Fitting a nanobody to a DUF3168 protein

The surface in question belonged to a DUF3168 domain-containing protein from Bacillales. It consisted of beta strands carrying a mix of aromatic, aliphatic, polar and charged side chains, bordered by loops, one of them bearing two glutamates. A 123-residue nanobody covered this patch. Nothing was measured in a lab: the structures and the effect of every mutation were computed predictions.

Target sequence: MIDMLSVIYEKLKTNEVIKAQCGSRIFYYELPETAATDKPFMLIIPMDVPVPVNYGGNTNHSEEYLYQIDVQSHDRKVVKIVQNEIRKELENINLYQQTNGFDEYFNGTKRYVDARRYIGIPFRYQLDTQ

Starting nanobody: QVQLQESGGGLVQPGGSLRLSCAASGFISDFHAMNWVRQAPGEGREWVSSINYYGTRIYYADSVKGRFTIARDNVKNTLYLLMDSLKSDDTAVYYCARSPGYVYRRLGYLESWGQGTQVTVSS

Here is the predicted structure of the unmutated complex.
């Protein structure tokens, strides 16, 4: 059984830049109610159930995944730096940035939000190297 | 930029019901959550309820659970608060506000406030 959320988490957690900025503040689905917000954090959000592709023949070997990854920080440059590293790491597992992202400043928290969506078929790169 | 306009407030007796509306003109997307907040006279603001774009994550303050229902109509770009079994403690100005999606129950994450609508519960 392959847990793609865990695969993404482990890949991002071990990136040196992401680790330096976000530390262990990488969460699934939503920000925990008790989580501190004074430092940069990341949310990994599944947007759909995986969608089978390659219906032809008698086997279905591949699934298309869609994730949103949010990065928030008081520092505008940090959200860009971290998201650039996320994009590079996810490209290595065939998850590619979509054009419909979100880039805004929230004055109430004095935080920048960079949220991007990544889509693709990650089957070929990471799942059989374990 | 988004502008929010609340409506539907008024004077009601205890046990009564009201439906508040929040019309949005401008950009509300699935990167946003929508929220209701209230402020009683002489008090700070109190978070009441949140809903994500898809209606799949809905949260209520303990003081209103079971009595209030949040809903949204993404076609009309409108947020609703259905208030039943109203009590005098519910007397406040009610505001709607948007926030980043997937951050809920956090008053400090709210932006793009409307002007508010007065709800008064008295006999």
């Amino acid at each position: 059984m392959i847990d793609m959320l865990s695969v993404i988490y482990e890949k991002l957690k071990t990136n040196e830049v992401i680790k330096a900025q976000c530390g262990s503040r990488i969460f699934y689905y939503e920000l925990p109610e008790t989580a501190a917000t004074d430092k940069p954090f990341m949310l990994i959000i599944p947007m759909d159930v995986p969608v089978p592709v390659n219906y032809g023949g008698n086997t279905n070997h591949s699934e298309e995944y869609l994730y949103q990854i949010d990065v928030q920080s008081h520092d505008r440059k940090v959200v860009k730096i971290v998201q650039n590293e996320i994009r590079k790491e996810l490209e290595n597992i065939n998850l590619y940035q979509q054009t419909n992202g979100f880039d805004e400043y929230f004055n109430g928290t004095k935080r920048y939000v960079d949220a991007r969506r990544y889509i693709g078929i990650p089957f070929r790169y990471q799942l059989d190297t374990q | 930029q988004v502008q929010l306009q609340e409506s539907g407030g008024g004077l009601v007796q205890p046990g009564g019901s009201l439906r508040l509306s929040c019309a949005a003109s401008g950009f509300i997307s699935d990167f946003h959550a929508m929220n209701w907040v209230r402020q009683a006279p002489g008090e700070g603001r109190e978070w009441v309820s949140s809903i994500n774009y898809y209606g799949t994550r809905i949260y209520y303050a303990d003081s209103v659970k079971g009595r209030f229902t949040i809903a949204r109509d993404n076609v009309k770009n409108t947020l609703y608060l259905l208030m039943d079994s109203l009590k005098s403690d519910d007397t406040a100005v009610y505001y709607c506000a948007r926030s980043p999606g997937y951050v809920y129950r956090r008053l400090g994450y709210l932006e793009s406030w409307g002007q508010g609508t007065q709800v008064t519960v008295s006999s």

Residues are numbered sequentially along each chain, without an antibody numbering scheme. In CDR1, the nanobody's first binding loop, Asp30 formed a salt bridge with target Arg117, and Phe31 lay against target Phe102 and its neighbours. In CDR2, Arg57 and Tyr59 met target Glu30. CDR3 stretched from the target's Glu30 to Ala35 loop across to its Glu104 and Phe106. Each round began from the best design so far, and only improvements were carried forward.

For this binder, the first mutation, p.Leu110Pro in CDR3, was predicted to hinder binding severely. Leu110 had no steady contact with the target, yet the variant could not be placed with confidence. Proline restricts the backbone and removes its amide hydrogen, so it may have distorted the loop.

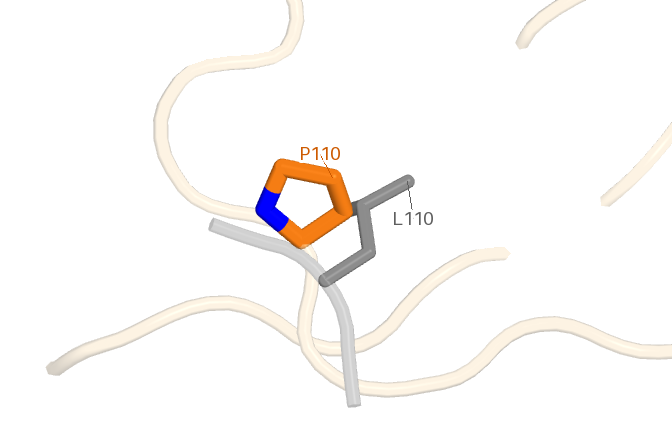
The binder's p.Leu110Pro, with the old side chain gray and the new one orange; target residues, blue in close-ups, are too distant to appear here. Throughout, dashed lines are the polar contacts of just the one model drawn; the text counts only contacts that most of the models share.

In round two, p.Arg106Ser in CDR3 yielded a looser predicted binder. Arg106 had rested on target Glu33 and hydrogen-bonded to the backbone of target Pro32, Glu33 and Ala35. Serine is probably too short to span that stretch, although the variant's position was too uncertain to show what remained.

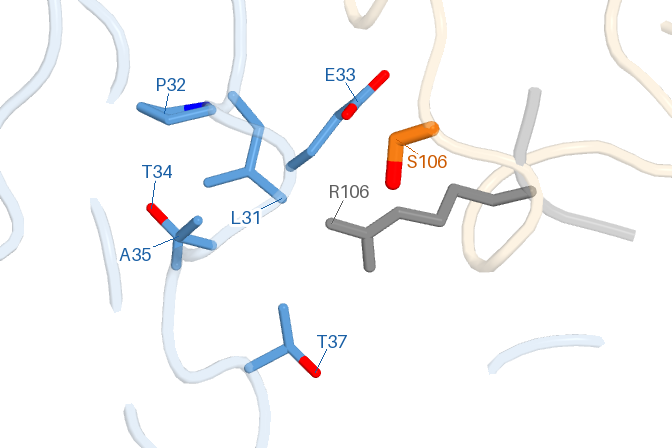
The binder's p.Arg106Ser beside target Pro32, Glu33 and Ala35.

Round three set p.Gly108Asp against the best design so far, and predicted binding came out stronger. This CDR3 glycine had only grazed target Gly108 and Thr109. Aspartate formed a hydrogen bond to target Thr37 and a backbone hydrogen bond to target Arg111, while binder Pro100 gained contact with target Gln72. A short polar side chain apparently used a partner that glycine could not reach. The mutation was kept.

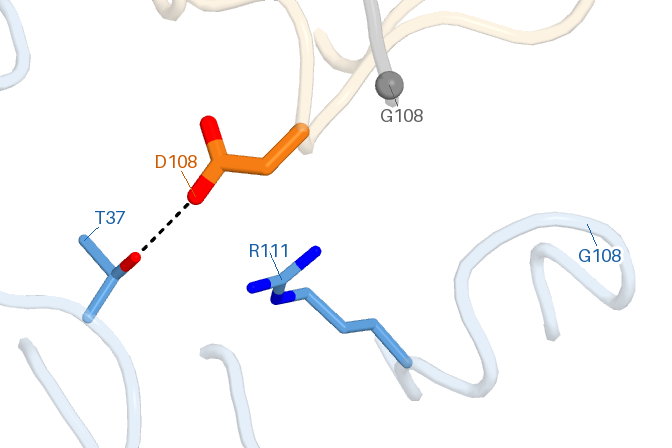
The binder's p.Gly108Asp with target Thr37, Gly108 and Arg111.

For modelled binding to the target, p.Glu111Asp in round four was beneficial. The shorter CDR3 acid still lay against target Phe106 and bonded to the backbone of target Gly108, though no longer to that of Asn107. Elsewhere, binder His32 gained a hydrogen bond to target Glu104. Trimming one methylene may have let the loops settle better, and Asp111 was carried forward with Asp108.

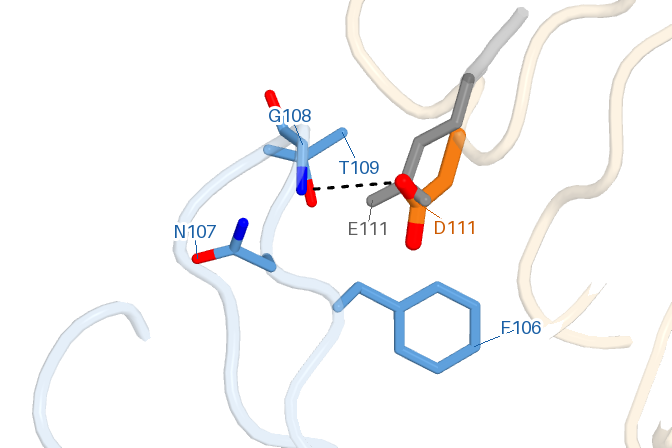
The binder's p.Glu111Asp with target Phe106, Asn107 and Gly108.

Compared with that design, p.Leu110Phe in round five was predicted to bind far worse. Both side chains merely brushed target Thr109. Binder Tyr54 gained contact with target Met47, but Arg57 lost its salt bridge to target Glu30, Tyr102 its packing on the same glutamate, and Asp108 its packing on target Thr37. The effect seemed indirect, since the contacts at position 110 did not explain it.

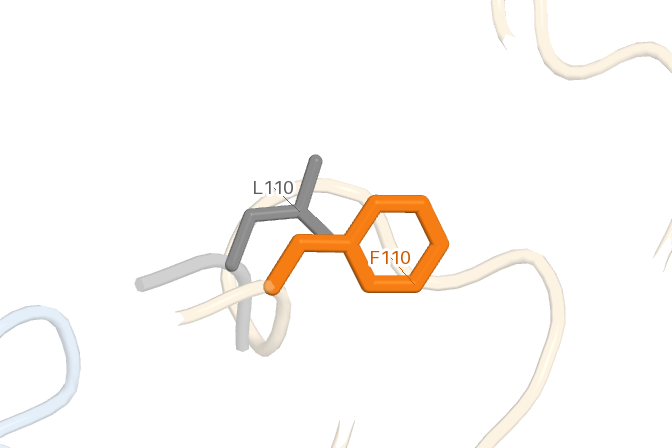
The binder's p.Leu110Phe, with no target residue near enough to draw.

Round six combined p.Tyr102Glu, p.Tyr104Asn, p.Tyr109Lys and p.Asp111Thr, which greatly worsened predicted binding. In CDR3, Tyr102 had covered target Glu30 and Ile45, Tyr104 had also touched Glu30, and Tyr109 had met target Leu31, Phe41 and Arg111. Removing three rings and the aspartate beside target Phe106 left no reliable binding arrangement, and the blame could not be assigned to any one change.

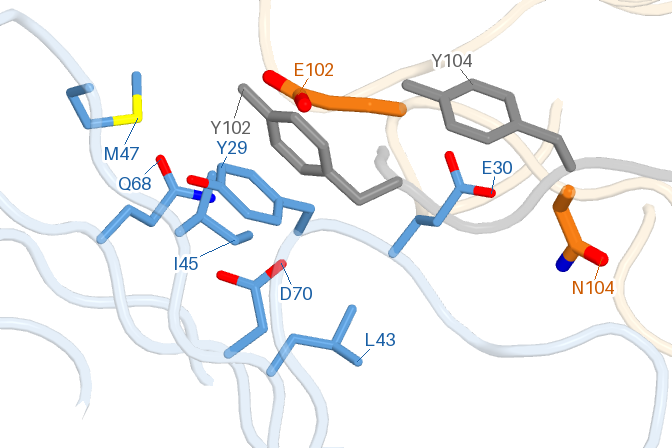
The binder's p.Tyr102Glu and p.Tyr104Asn, laid onto the earlier design's pose near target Glu30 and Ile45.

For this binder, p.Tyr104Ile alone in round seven was expected to hinder binding greatly. The tyrosine had leaned on target Glu30, and with isoleucine the complex could not be modelled confidently. A flat ring may cover the glutamate's side chain in a way that a shorter, branched residue cannot.

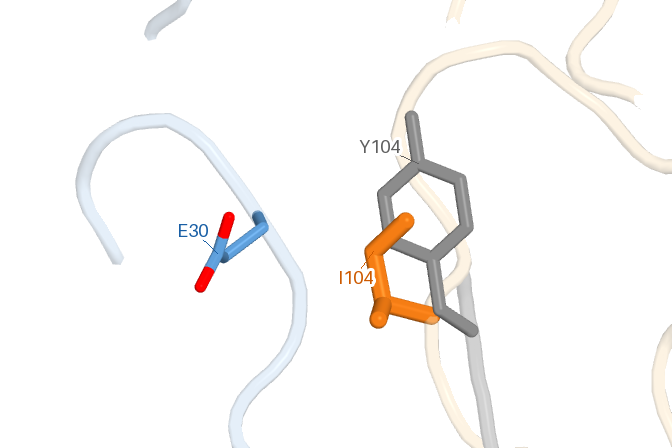
The binder's p.Tyr104Ile next to target Glu30.

Applied in round eight, p.His32Asp in CDR1 yielded a looser binder in the prediction. Histidine had touched target Phe102 and Phe106 and hydrogen-bonded to target Glu104. Aspartate gave up those contacts and put a negative charge near that glutamate, which probably repelled it. Binder Ser29 picked up target Phe102, but the Arg57 salt bridge and Tyr102 packing at target Glu30 disappeared.

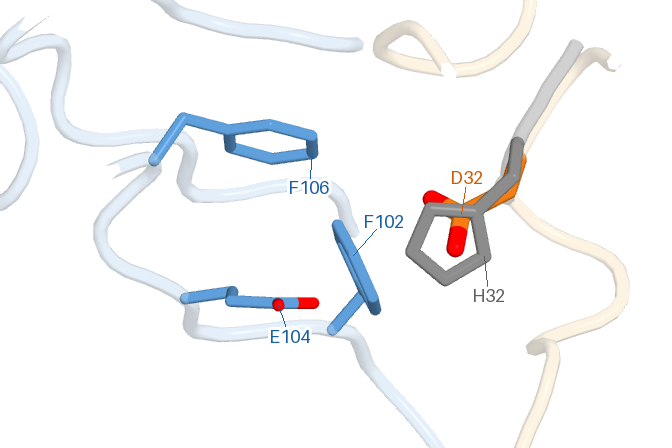
The binder's p.His32Asp with target Phe102, Glu104 and Phe106.

Round nine weighed p.Pro100Ala, p.Val103Ile, p.Arg106Ile and p.Leu110Ile against the best design so far, and computed binding was weaker. Ala100 kept target Phe106 and made a backbone hydrogen bond to Gln72, but lost Val113. Ile103 added target Phe41, and Ile110 stayed peripheral. Ile106 touched target Leu31 and Glu33 without arginine's hydrogen bonds. Despite new contacts from binder Asp30 and Tyr54, the Arg57 and Arg98 salt bridges and the His32 hydrogen bond were lost. Together, the changes may have traded too much polar bonding for greasy contact.

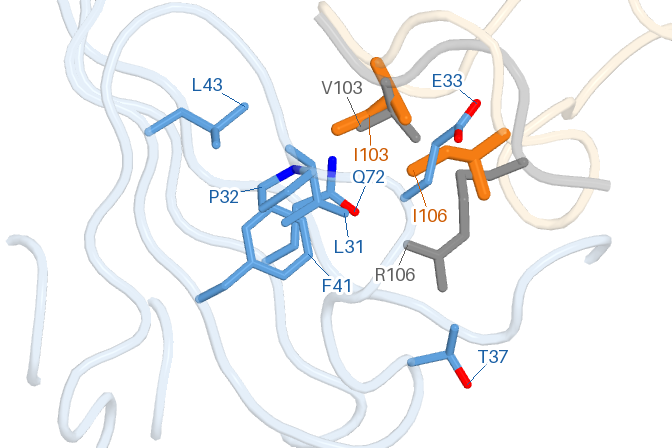
The binder's p.Arg106Ile and p.Val103Ile with target Leu31, Glu33 and Phe41.

In round ten, the combination of p.Phe27Arg, p.Asp30Ser, p.Tyr102Lys and p.Asp111Gln was highly detrimental to predicted binding. Binder Phe27 had only skimmed the target, but the other three residues had engaged target Arg117, Glu30 and Phe106, respectively. The variant lost two acids and gained two bases, and with no trustworthy placement the cause remained unresolved.

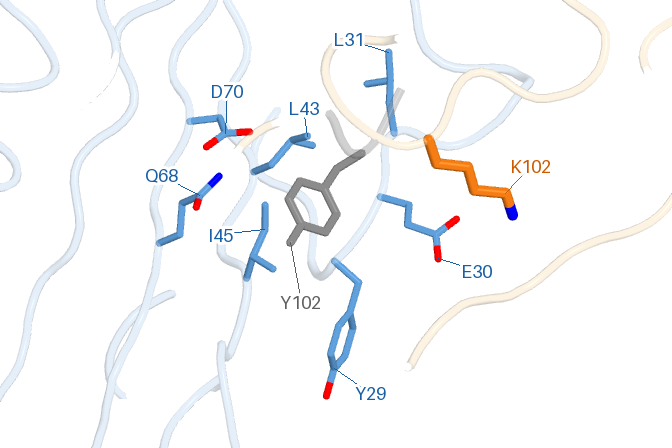
The binder's p.Tyr102Lys with target Glu30, Leu31 and Ile45.

Versus the best design so far, p.Asp30Trp in round eleven was modelled as binding far worse. The large CDR1 ring spread over target Gln68, Gly101, Phe102 and Arg117 but could not form the salt bridge. Binder Phe31 shifted away from target Gln68, Gly101 and Arg117 toward Asp70, Phe106 and Val113. Tryptophan apparently both removed a charge pair and took its neighbour's seat.

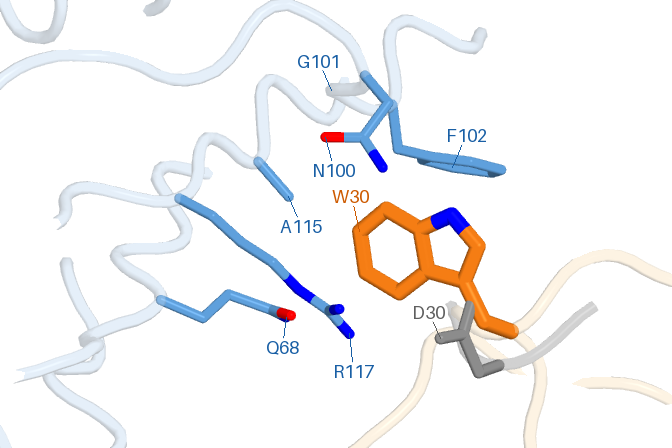
The binder's p.Asp30Trp with target Gln68, Phe102 and Arg117.

Round twelve brought p.Asp108Glu, which sharply worsened computed binding. Aspartate had sat against target Thr37 and made a backbone hydrogen bond to target Arg111, whereas glutamate made only glancing contact with target Thr109. The charge was unchanged, so the extra length was the likely problem.

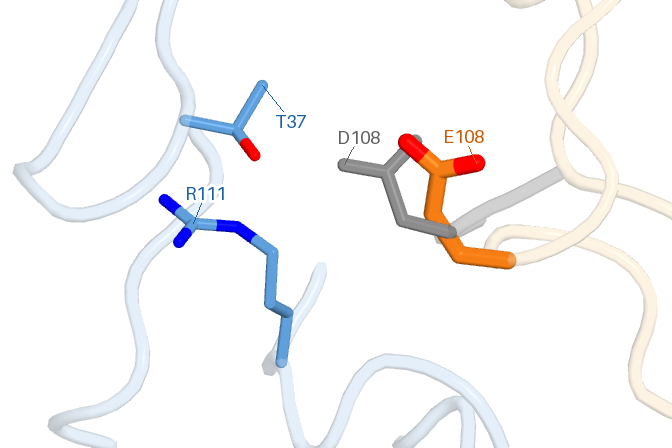
The binder's p.Asp108Glu with target Thr37 and Arg111.

In round thirteen, p.His32Asn, p.Tyr102Gly, p.Tyr109Leu and p.Leu110Phe together were predicted to help binding, and all four were kept. Asn32 retained contact with target Phe102. Gly102 gave up the ring's packing but preserved the backbone-to-backbone hydrogen bond with target Leu31, which needs no side chain. Leu109 settled against target Thr37 and Arg111, while Phe110 hardly reached target Thr109.

CDR1 gained contacts, with Ser29 meeting target Phe102, Phe31 reaching target Arg116, and Asp30 adding a backbone hydrogen bond to target Arg117. These may have outweighed the loss of binder Arg57's salt bridge and of Asp108's packing and backbone bond. No single mutation could be credited. Phe110 had fared badly alone, so either its effect depended on context or the others compensated for it.

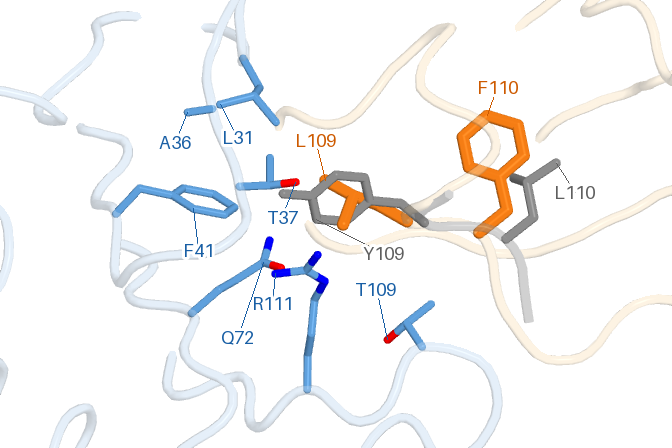
The binder's p.Tyr109Leu and p.Leu110Phe with target Thr37, Thr109 and Arg111.

Applied to this new design in round fourteen, p.Asp30Glu yielded a binder of about equal predicted strength and was not adopted. Glutamate preserved the salt bridge to target Arg117, with packing in place of the backbone hydrogen bond, while binder Gly101 lost its bond to target Asp70. At this position, charge seemed to matter more than length.

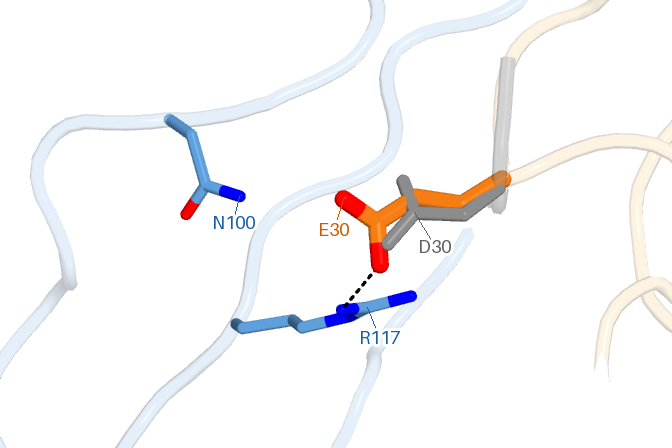
The binder's p.Asp30Glu with target Asn100 and Arg117.

Round fifteen compared p.Leu109Phe with the best design so far, and modelled binding was weaker. The ring kept target Thr37 and Arg111 and added Leu31, Phe41 and Gln72. However, hydrogen bonds from binder Gly101 to target Asp70 and from binder Asp108 to target Thr37 vanished. The added bulk may have nudged CDR3 off these polar partners.

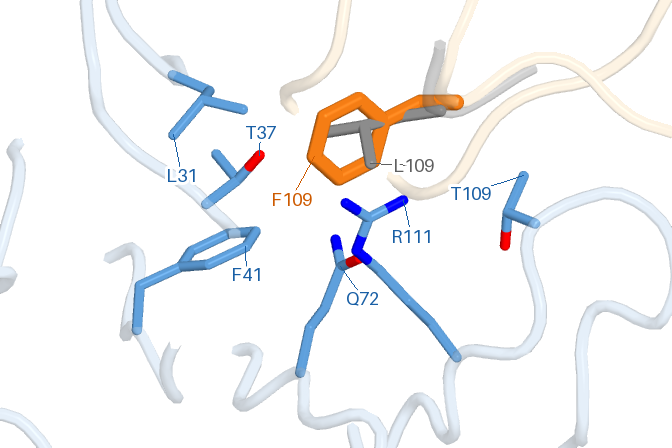
The binder's p.Leu109Phe with target Leu31, Thr37, Phe41 and Arg111.

In round sixteen, p.Gly102Met, p.Arg106Val, p.Leu109Lys and p.Asp111Gln were jointly very detrimental to predicted binding. No dependable complex emerged. Valine could not reproduce Arg106's side-chain hydrogen bonds to the target loop, and lysine would put a positive charge where leucine had touched target Arg111. Both were plausible causes, but neither could be separated from the changes beside target Leu31 and Phe106.

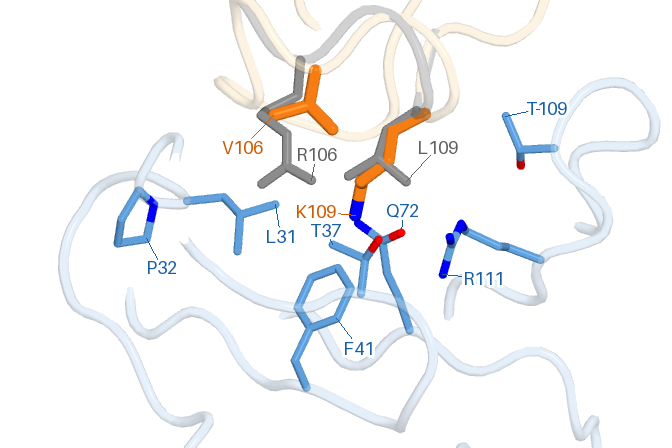
The binder's p.Leu109Lys and p.Arg106Val, laid onto the earlier design's pose near target Pro32, Thr37 and Arg111.

Versus the best design so far, p.Gly101Ile in round seventeen was expected to bind far worse. This CDR3 glycine had made a backbone hydrogen bond to target Asp70. Isoleucine lost it and only brushed target Leu43, Ile45, Gln68 and Asp70. Binder Arg57 found the backbone of target Pro46, but Tyr54, Pro100 and Arg105 each lost a packing contact. A branched side chain probably kept the loop from lying close to the strands.

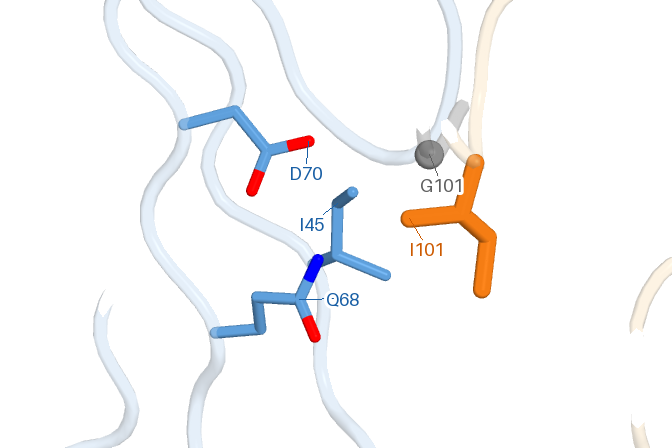
The binder's p.Gly101Ile with target Ile45, Gln68 and Asp70.

Round eighteen returned to p.Asp30Trp, which greatly worsened predicted binding in the updated design too. Tryptophan lay against target Gln68, Gly101 and Arg117, but both the salt bridge and the backbone hydrogen bond to Arg117 were gone. Binder Ser29, Phe31 and Pro100 also lost contact with target Phe102, Arg116 and Gln72, respectively. Again, bulk seemed a poor substitute for charge.

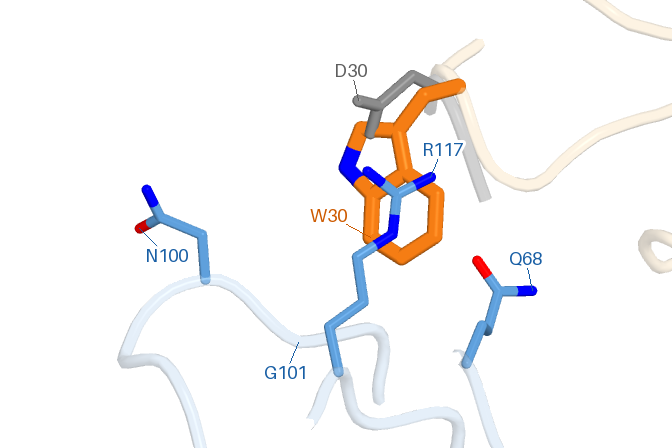
The binder's p.Asp30Trp with target Gln68, Gly101 and Arg117.

The best design overall was the one from round thirteen, carrying p.His32Asn, p.Tyr102Gly, p.Gly108Asp, p.Tyr109Leu, p.Leu110Phe and p.Glu111Asp. It was predicted to bind far better than the starting nanobody, and its interface was modelled with confidence.

Final sequence: QVQLQESGGGLVQPGGSLRLSCAASGFISDFNAMNWVRQAPGEGREWVSSINYYGTRIYYADSVKGRFTIARDNVKNTLYLLMDSLKSDDTAVYYCARSPGGVYRRLDLFDSWGQGTQVTVSS

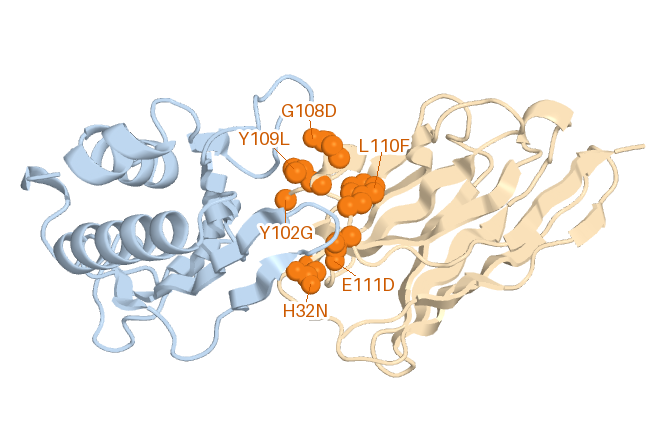
The whole final complex, with the target pale blue, the binder pale orange and the side chains that differ from the start as orange spheres.

Against this target, the predictions favored an acid at binder position 30, either aspartate or glutamate, to pair with target Arg117. Beside it, Phe31 covered the patch around target Phe102, though it was never itself mutated. At position 32, near target Glu104, histidine and asparagine both appeared in leading designs, whereas aspartate was disfavored.

In CDR3, the predictions favored glycine at 101 against target Asp70, tyrosine at 104 over target Glu30, and arginine at 106 to bond with the target's loop backbone. Aspartate was preferred to glutamate at both 108, beside target Thr37, and 111, beside target Phe106. Position 102 could hold target Leu31 through its backbone alone, and in the final setting leucine at 109 did better than phenylalanine.

The changes to avoid, by these predictions, were bulk at binder positions 30 and 101, an acid at 32, proline at 110, and loss of Tyr104 or Arg106. Phenylalanine at 110 fared well only alongside its three companion mutations. Larger side chains often touched more of the target, but predicted binding tended to fall when that contact came at the expense of salt bridges and hydrogen bonds.